A binder for this site on the HIT family protein from Heimdallarchaeum faces a chemically mixed surface, with aromatic and aliphatic side chains lying among charges of both signs. It has to cover nonpolar atoms without stranding polar groups away from water or a partner.

Target sequence: MGCSWCDLDNSSNYFIYTSEHFNVYLSEDQSLLGRLILVLNRHASSLSDLTSEEIQDFFSNVKIIEKTLAESFGATMFNWSCLMNNSYKEQPCFPHVHWHCRPPYAHDVSFTGQVFSDPDFAHHYNNKRKLTVSSEVQHMIITSIRTSIKNNFTIL

The starting design is a helical minibinder of 65 residues: SLPVEREVLRRLRDAILAGIEDPTPENVAAAKKAARLLRKARQGTMDEDDRREMRALFAELDARQ

The two are predicted to dock like this:
């Protein structure tokens, strides 16, 4: 009946943490290990509707997330995109600003005994490739990210 | 004074960390408030309403102990 992004909260098994203006979730698709989604806490249908404070908070999260993914998984390249396509697949549509963080990898990455490969590194993403990890691996990914984020706040 | 300012920043940071460590609805809501207040404290833009909100937040956190 309304915007599903507005109803998503910290009870999700994918929830990682919140900032002033964003809730951060692990992407269901882990073909790129550590792929995240940042969801704006306010319903805004376009990037042009963001306040100055929301823009500043987004880039504060960028600094934290890139450091975190580098520390947890060895990520070195980060693609940030506000892709709204899925919000328009149904009518009525309820577009809600959210950002994908995709960390492509030039080499295979091993995490918890599972190997993550990125055969499309530096090329267009293959939208048909999706990697759903087990709930155990998902939890371990989230725990690694939370630990790194906490350590960064503790050091500062 | 500088020691009082450091203690305020530490408490706000701790509220943010609690929302990461144990993301209950209460802790997440407190973390969001703390993140806003921490930004304003660092920018020197806290007004009297912000200081009132901060005192209410600290009172709430103290009551949980």
């Amino acid at each position: 009946m309304g915007c599903s992004w507005c109803d998503l909260d910290n009870s999700s098994n994918y929830f990682i943490y919140t900032s002033e203006h964003f809730n951060v979730y692990l992407s269901e698709d882990q073909s790129l290990l550590g792929r995240l989604i940042l969801v704006l806490n306010r319903h805004a249908s376009s990037l042009s509707d963001l306040t100055s404070e929301e823009i500043q908070d987004f880039f504060s999260n960028v600094k934290i997330i890139e450091k975190t993914l580098a520390e947890s998984f060895g990520a070195t390249m980060f693609n940030w995109s506000c892709l709204m396509n899925n919000s328009y697949k149904e009518q009525p549509c309820f577009p809600h600003v959210h950002w994908h963080c995709r960390p492509p990898y030039a080499h295979d990455v091993s995490f918890t005994g599972q190997v993550f490969s990125d055969p499309d590194f530096a090329h267009h993403y293959n939208n048909k490739r999706k990697l759903t990890v087990s709930s155990e691996v998902q939890h371990m990914i989230i725990t690694s990210i939370r630990t790194s984020i906490k350590n960064n706040f503790t050091i500062l | 004074s500088l020691p009082v300012e450091r203690e305020v920043l530490r408490r706000l940071r701790d509220a943010i960390l609690a929302g990461i460590e144990d993301p209950t609805p209460e802790n997440v809501a407190a973390a969001k408030k703390a993140a806003r207040l921490l930004r304003k404290a660092r920018q020197g833009t806290m007004d009297e309403d912000d200081r009132r909100e901060m005192r209410a937040l600290f009172a709430e956190l103290d009551a949980r102990q």

None of these binders has been made or assayed, so all structures and effects on binding are predictions. Each variant is built on the current lead, the best design so far, and compared with it. Edits carry forward only when their variant becomes the lead.

## Variant 1

Arg13→Met + Val28→Pro is predicted to be very harmful. In the starting design, binder Arg13 in helix 1 hydrogen-bonds to the backbone of target Phe153, while binder Val28 in helix 2 rests against target Asn10, Phe15 and Thr18. The variant cannot be placed reliably on the target. Methionine's side chain cannot donate that bond and proline may disturb the helix, so either edit could be responsible.

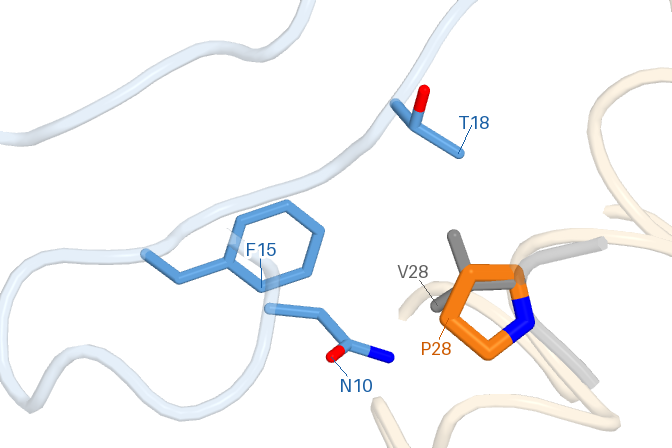
Val28→Pro beside target Asn10, Phe15 and Thr18, with the old side chain gray, the new one orange and target residues blue. Each close-up shows one of several predicted models, with close polar atoms joined by dashes; the text follows the consensus of the predictions, so the two can differ.

## Variant 2

With Arg13→Pro alone, predicted binding is much weaker, and no dependable binding geometry emerges. Proline cannot reproduce arginine's hydrogen bond to target Phe153. It also lacks the backbone amide hydrogen that a helix uses, so damage to helix 1 may add to the loss.

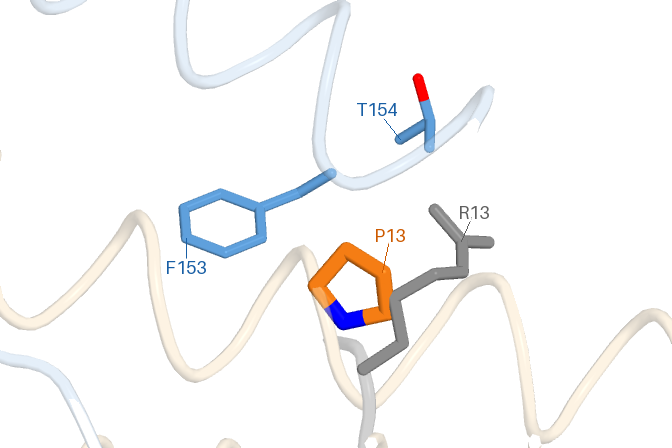
Arg13→Pro near target Phe153 and Thr154.

## Variant 3

Arg13→Tyr + Val28→Asn also gives far weaker predicted binding. The modelled complex is too uncertain to assign new contacts. Tyrosine removes the charged donor facing the backbone of target Phe153, and asparagine puts a polar amide where valine meets target Phe15. Both are plausible costs, but they are not separated here.

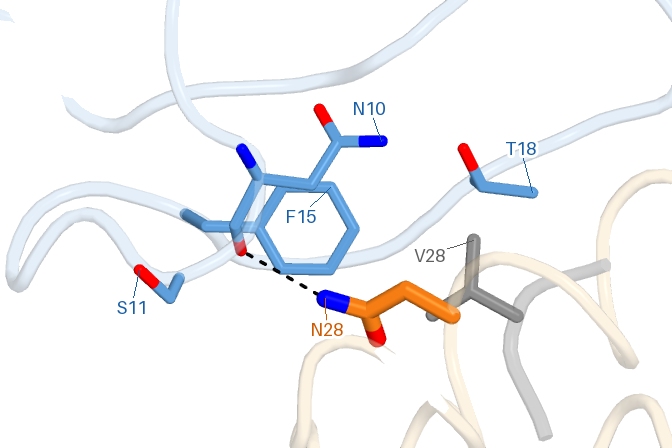
Val28→Asn with target Asn10, Ser11, Phe15 and Thr18.

## Variant 4

The pair Glu21→Asp + Val28→Trp is predicted to be strongly harmful. Binder Glu21 in helix 1 forms a salt bridge with target Lys150 in the current lead, whereas the variant has no well-defined placement. Aspartate keeps the charge with less reach, and tryptophan may be too large for valine's place against target Asn10, Phe15 and Thr18.

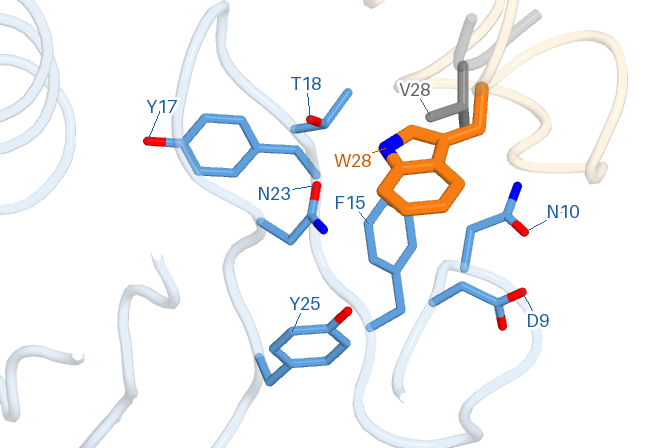
Val28→Trp among target residues including Asn10, Phe15, Tyr17 and Thr18.

## Variant 5

Arg39→Val makes predicted binding much weaker. From helix 2, binder Arg39 pairs with the charge of target Glu20 and lies against target Glu53. With valine, no convincing complex is found, which suggests that this acidic patch calls for a long, positively charged side chain.

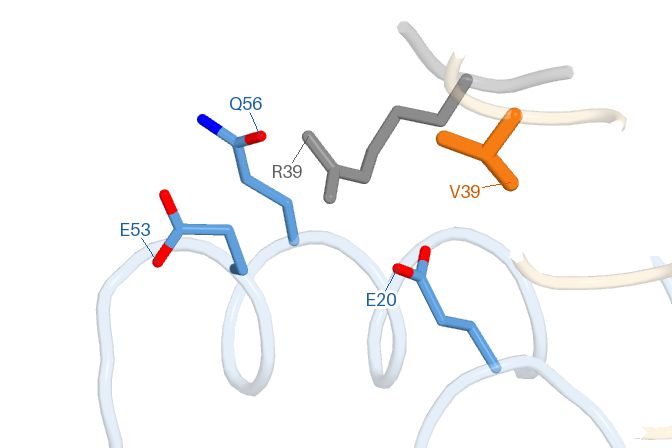
Arg39→Val facing target Glu20, Glu53 and Gln56.

## Variant 6

Pro23→Ile is predicted to be harmless, leaving binding about unchanged. Proline in this binder loop touches target Phe15, and its backbone hydrogen-bonds to target Asn10. Isoleucine retains Phe15 and adds target Arg146 but loses the bond. Elsewhere, binder Ile20 gains contact with target Tyr17, and binder Lys32 hydrogen-bonds to target Thr18. These changes appear to cancel, and the starting design remains the current lead.

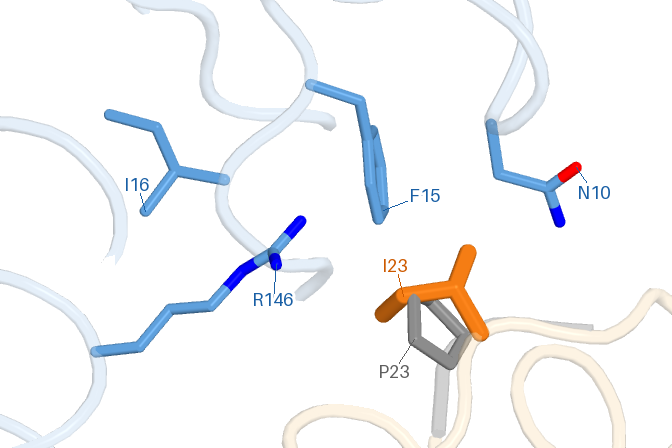
Pro23→Ile beside target Asn10, Phe15, Ile16 and Arg146.

## Variant 7

Ala35→Leu + Asp49→Glu is predicted to be helpful and becomes the current lead. Binder Ala35 in helix 2 touches target Glu20, and leucine extends that contact to target Ser19. Binder position 49, in helix 3, has no persistent target contact with either side chain. Broader packing by leucine is the likelier explanation, although neither edit is tested alone.

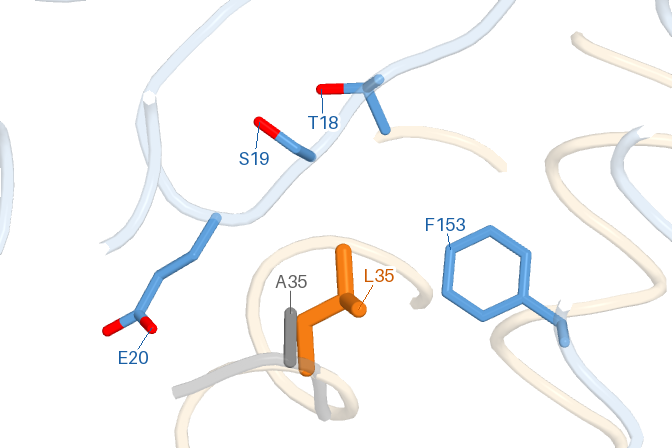
Ala35→Leu with target Thr18, Ser19, Glu20 and Phe153.

## Variant 8

For Arg13→Leu + Leu17→Asp, predicted binding is far weaker. Binder Arg13 only grazes target Leu156 in the current lead, and leucine there holds no lasting contact. Binder Leu17 in helix 1 lies across target Lys150 and Phe153, but aspartate keeps only Lys150. Binder Leu35 also loses target Glu20, while binder Lys32 gains a hydrogen bond to the backbone of target Ser19. Losing nonpolar cover over Phe153 may be part of the cost.

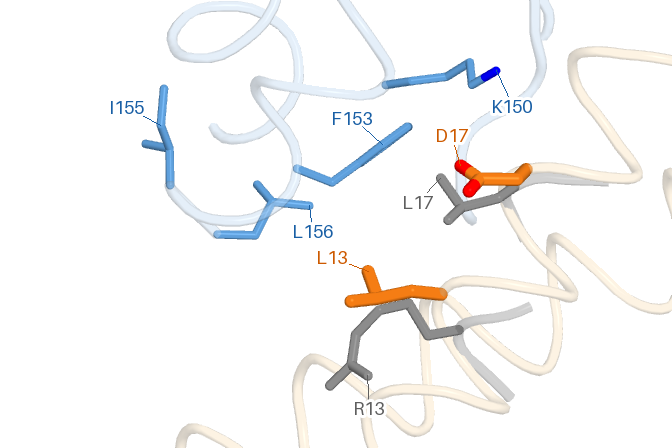
Arg13→Leu + Leu17→Asp near target Lys150, Phe153, Ile155 and Leu156.

## Variant 9

Ala31→Arg strengthens predicted binding and is carried forward. Alanine in binder helix 2 scarcely reaches target Thr18, whereas arginine lies against it and hydrogen-bonds to its backbone. Binder Ile20 trades target Phe153 for Tyr17, binder Leu38 gains target Ile155, and binder Leu35 loses target Glu20. A long donor that satisfies a backbone carbonyl probably accounts for the gain, though the repacking may contribute.

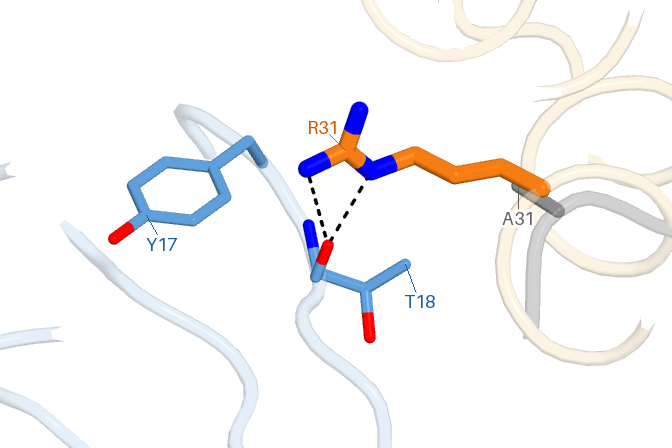
Ala31→Arg beside target Tyr17 and Thr18.

## Variant 10

Combining Arg13→Lys + Arg36→Tyr is predicted to be very harmful. In the current lead, binder Arg13 rests on target Phe153 and Ile155, and binder Arg36 in helix 2 touches target Glu20. The variant's placement is unresolved. Lysine preserves charge but lacks arginine's flat guanidinium group, while tyrosine removes a positive charge beside an acid, and either could matter.

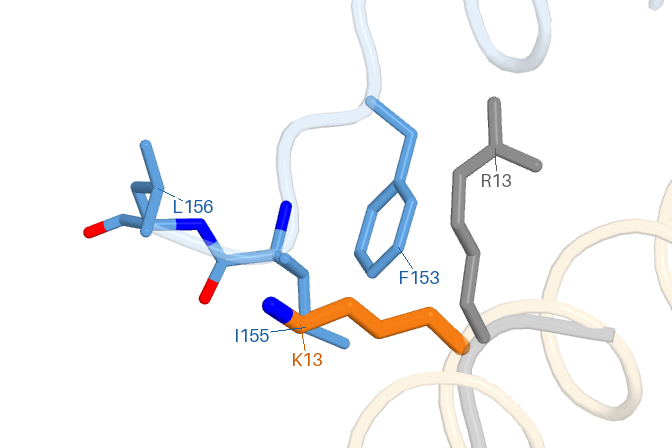
Arg13→Lys, with the variant superposed on the earlier design's pose, near target Phe153, Ile155 and Leu156.

## Variant 11

Ile20→Met + Val28→Tyr leaves predicted binding much weaker. Binder Ile20 in helix 1 sits against target Tyr17, Arg146 and Ile149, and binder Val28 still meets target Asn10, Phe15 and Thr18. No trustworthy complex is obtained for the variant. Tyrosine may crowd valine's site, though the greater flexibility of methionine could also be costly.

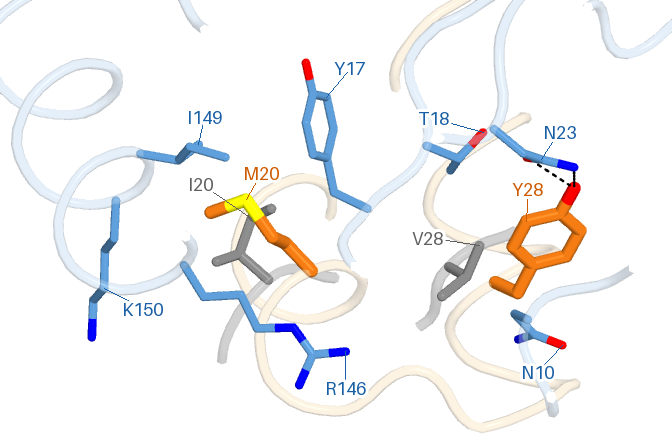
Ile20→Met + Val28→Tyr among target residues including Asn10, Tyr17, Thr18, Arg146 and Ile149.

## Variant 12

With Ile20→Leu, predicted binding is stronger, and this variant becomes the current lead. Leucine keeps target Arg146 and Ile149 and exchanges target Tyr17 for Lys150. The two side chains are isomers, so shape is the likely cause. Moving the branch outward may fit better against Ile149 and the aliphatic stems of the two basic residues, and leucine also generally favors a helix more than isoleucine does.

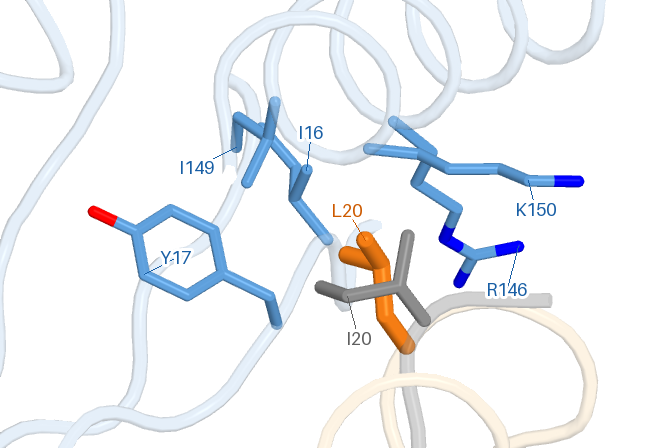
Ile20→Leu with target Ile16, Tyr17, Arg146, Ile149 and Lys150.

## Variant 13

Leu20→Pro + Arg39→Met is predicted to be severely harmful. The edits remove the leucine lying on target Arg146, Ile149 and Lys150, along with the charge that pairs with target Glu20, and no reliable arrangement remains. Proline probably distorts helix 1, while methionine offers length without charge. Their shares of the loss are unknown.

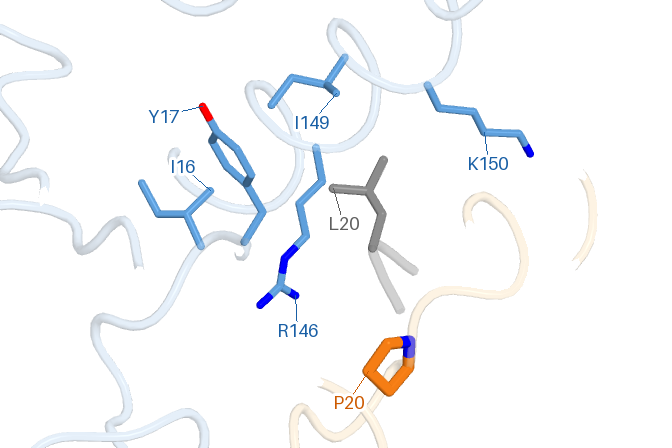
Leu20→Pro, with the variant superposed on the earlier design's pose, near target Tyr17, Arg146, Ile149 and Lys150.

## Variant 14

On its own, Arg13→Lys gives far weaker predicted binding. The binder adopts a different pose, in which position 13 leaves target Phe153 and Ile155. Lysine instead forms a salt bridge with target Asp9, hydrogen-bonds to target Ser11 and touches target Ser12. Positive charge alone thus seems insufficient to hold the original arrangement, which may depend on arginine's shape and reach.

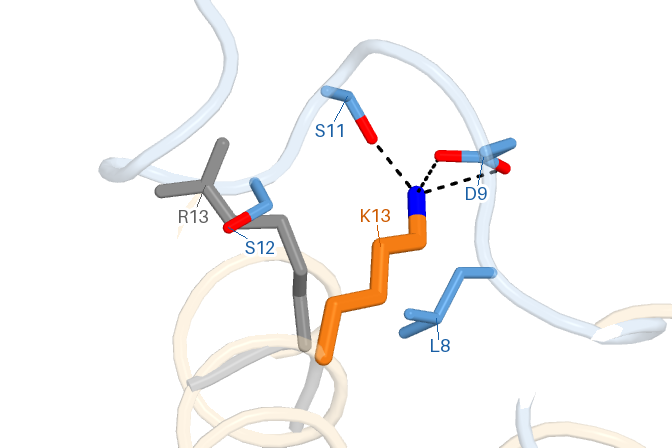
Arg13→Lys, with the old binder superposed on the new pose, beside target Leu8, Asp9, Ser11 and Ser12.

## Variant 15

Leu9→Phe + Glu21→Tyr is predicted to be highly harmful. In helix 1 of the current lead, Leu9 brushes target Ile155, and Glu21 lies along target Lys150 and pairs with its charge. The variant has no clear docking position. Losing the salt bridge is a plausible cause, but the bulkier phenylalanine cannot be excluded.

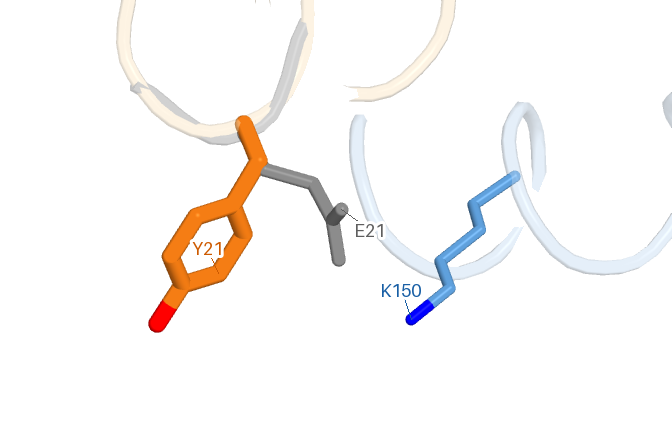
Glu21→Tyr, with the variant superposed on the earlier design's pose, near target Lys150.

## Variant 16

Glu5→Leu + Ala41→Ile yields stronger predicted binding, and both edits enter the current lead. Neither binder position 5 in helix 1 nor position 41 in helix 2 makes sustained contact with the target, before or after. The contacts do not explain this gain, although an effect on the binder's own fold is possible.

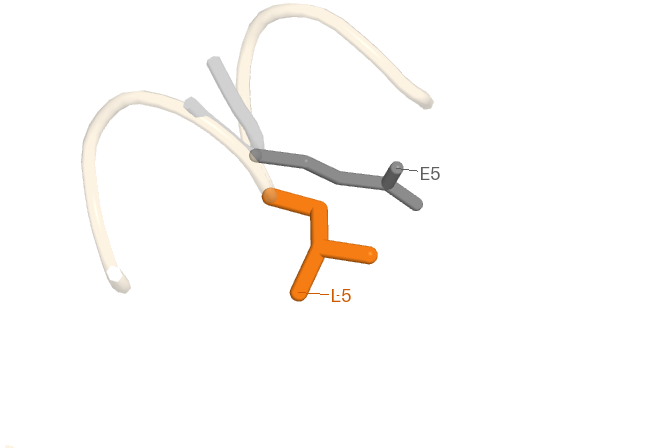
Glu5→Leu, with no target residue near enough to be drawn.

## Variant 17

After Val28→Phe + Arg42→Asp, predicted binding is much weaker. Phenylalanine keeps valine's contacts with target Asn10 and Phe15 but loses Thr18. Binder Arg42 in helix 2 hydrogen-bonds to the backbone of target Thr154 and Ile155, whereas aspartate makes no stable contact. A carboxylate cannot donate to backbone carbonyls, so lost bonds may compound a poorer fit at binder position 28.

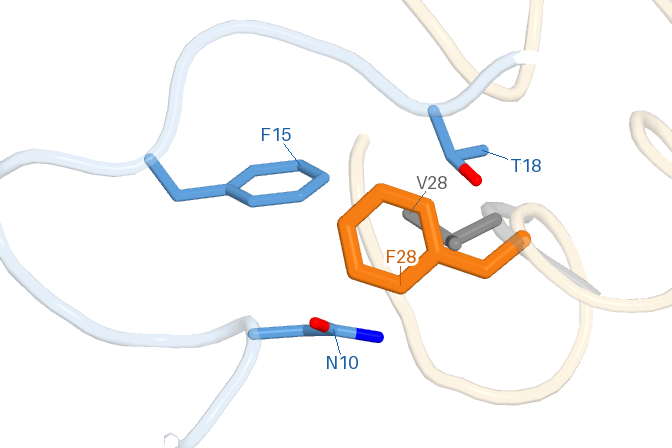
Val28→Phe against target Asn10, Phe15 and Thr18.

## Variant 18

Leu35→Tyr + Arg42→Pro is predicted to be very harmful. The binder takes a different pose. Where leucine touches target Ser19, tyrosine instead meets target Gly2, Ser4 and Asp7, hydrogen-bonding to the last. Proline loses arginine's bonds to target Thr154 and Ile155 and finds no replacement. That loss, strain in helix 2 or tyrosine's bulk could each disfavor the earlier pose.

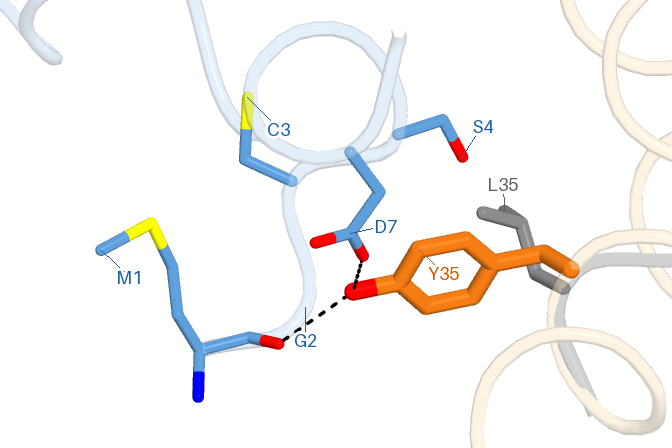
Leu35→Tyr, with the old binder superposed on the new pose, near target Gly2, Ser4 and Asp7.

## Variant 19

Glu21→Tyr by itself greatly weakens predicted binding. The salt bridge to target Lys150 disappears and the pose shifts, with tyrosine touching target Tyr17 and Arg146 and hydrogen-bonding to the latter's backbone. Binder Leu20 leaves target Arg146 and Ile149 for Tyr17 and a backbone-to-backbone hydrogen bond with target Thr18. Binder Arg13 loses target Ile155 and approaches the like charge of Lys150. Glutamate therefore appears to help hold helix 1 in register.

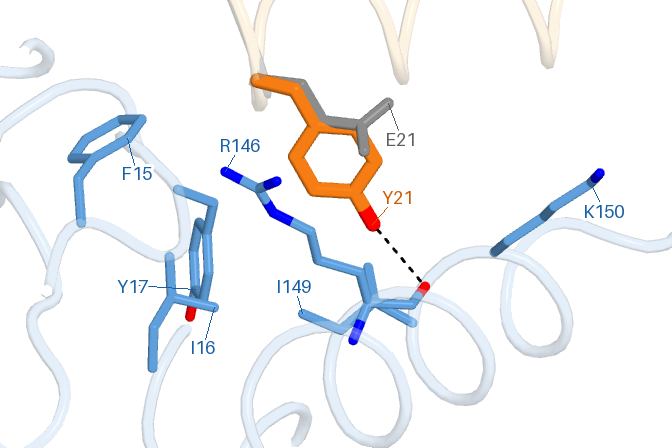
Glu21→Tyr, with the old binder superposed on the new pose, near target Tyr17, Arg146, Ile149 and Lys150.

## The resulting design

The best design overall is variant 16, whose predicted binding is far stronger than that of the starting design. It carries Glu5→Leu + Ile20→Leu + Ala31→Arg + Ala35→Leu + Ala41→Ile + Asp49→Glu, and its interface is modelled with confidence.

Final sequence: SLPVLREVLRRLRDAILAGLEDPTPENVAARKKALRLLRKIRQGTMDEEDRREMRALFAELDARQ

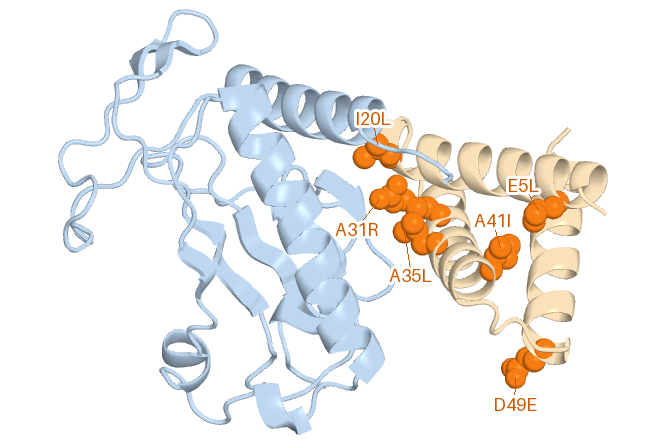
The final complex, with the target pale blue, the binder pale orange and side chains that differ from the start as orange spheres.

## What the target favors

On binder helix 1, the predictions favor aliphatic side chains at Leu9, Ile16, Leu17 and Leu20, which together cover target Ile149, Phe153, Ile155 and parts of Arg146 and Lys150. Single edits support leucine over isoleucine at binder position 20, arginine over even lysine at 13, and glutamate at 21 opposite target Lys150. In the binder loop, position 23 accepts proline or isoleucine against target Phe15.

On helix 2, the favored pattern uses arginines: binder Arg39 pairs with target Glu20, while binder Arg31 and Arg42 donate to the target backbone at Thr18 and at Thr154 and Ile155, respectively. Aliphatic packing comes from binder Val28 on target Asn10, Phe15 and Thr18, binder Leu35 on target Ser19, and binder Leu38 on target Ile155. Evidence for binder positions 9, 17, 28, 35 and 42 comes only from paired edits, and positions 16 and 38 are never varied.

The predictions argue against proline in the interface helices, against removing either salt bridge and, less certainly, against aromatic or polar replacements for binder Val28. They favor keeping the charged anchors while refining the shape and reach of the side chains around them.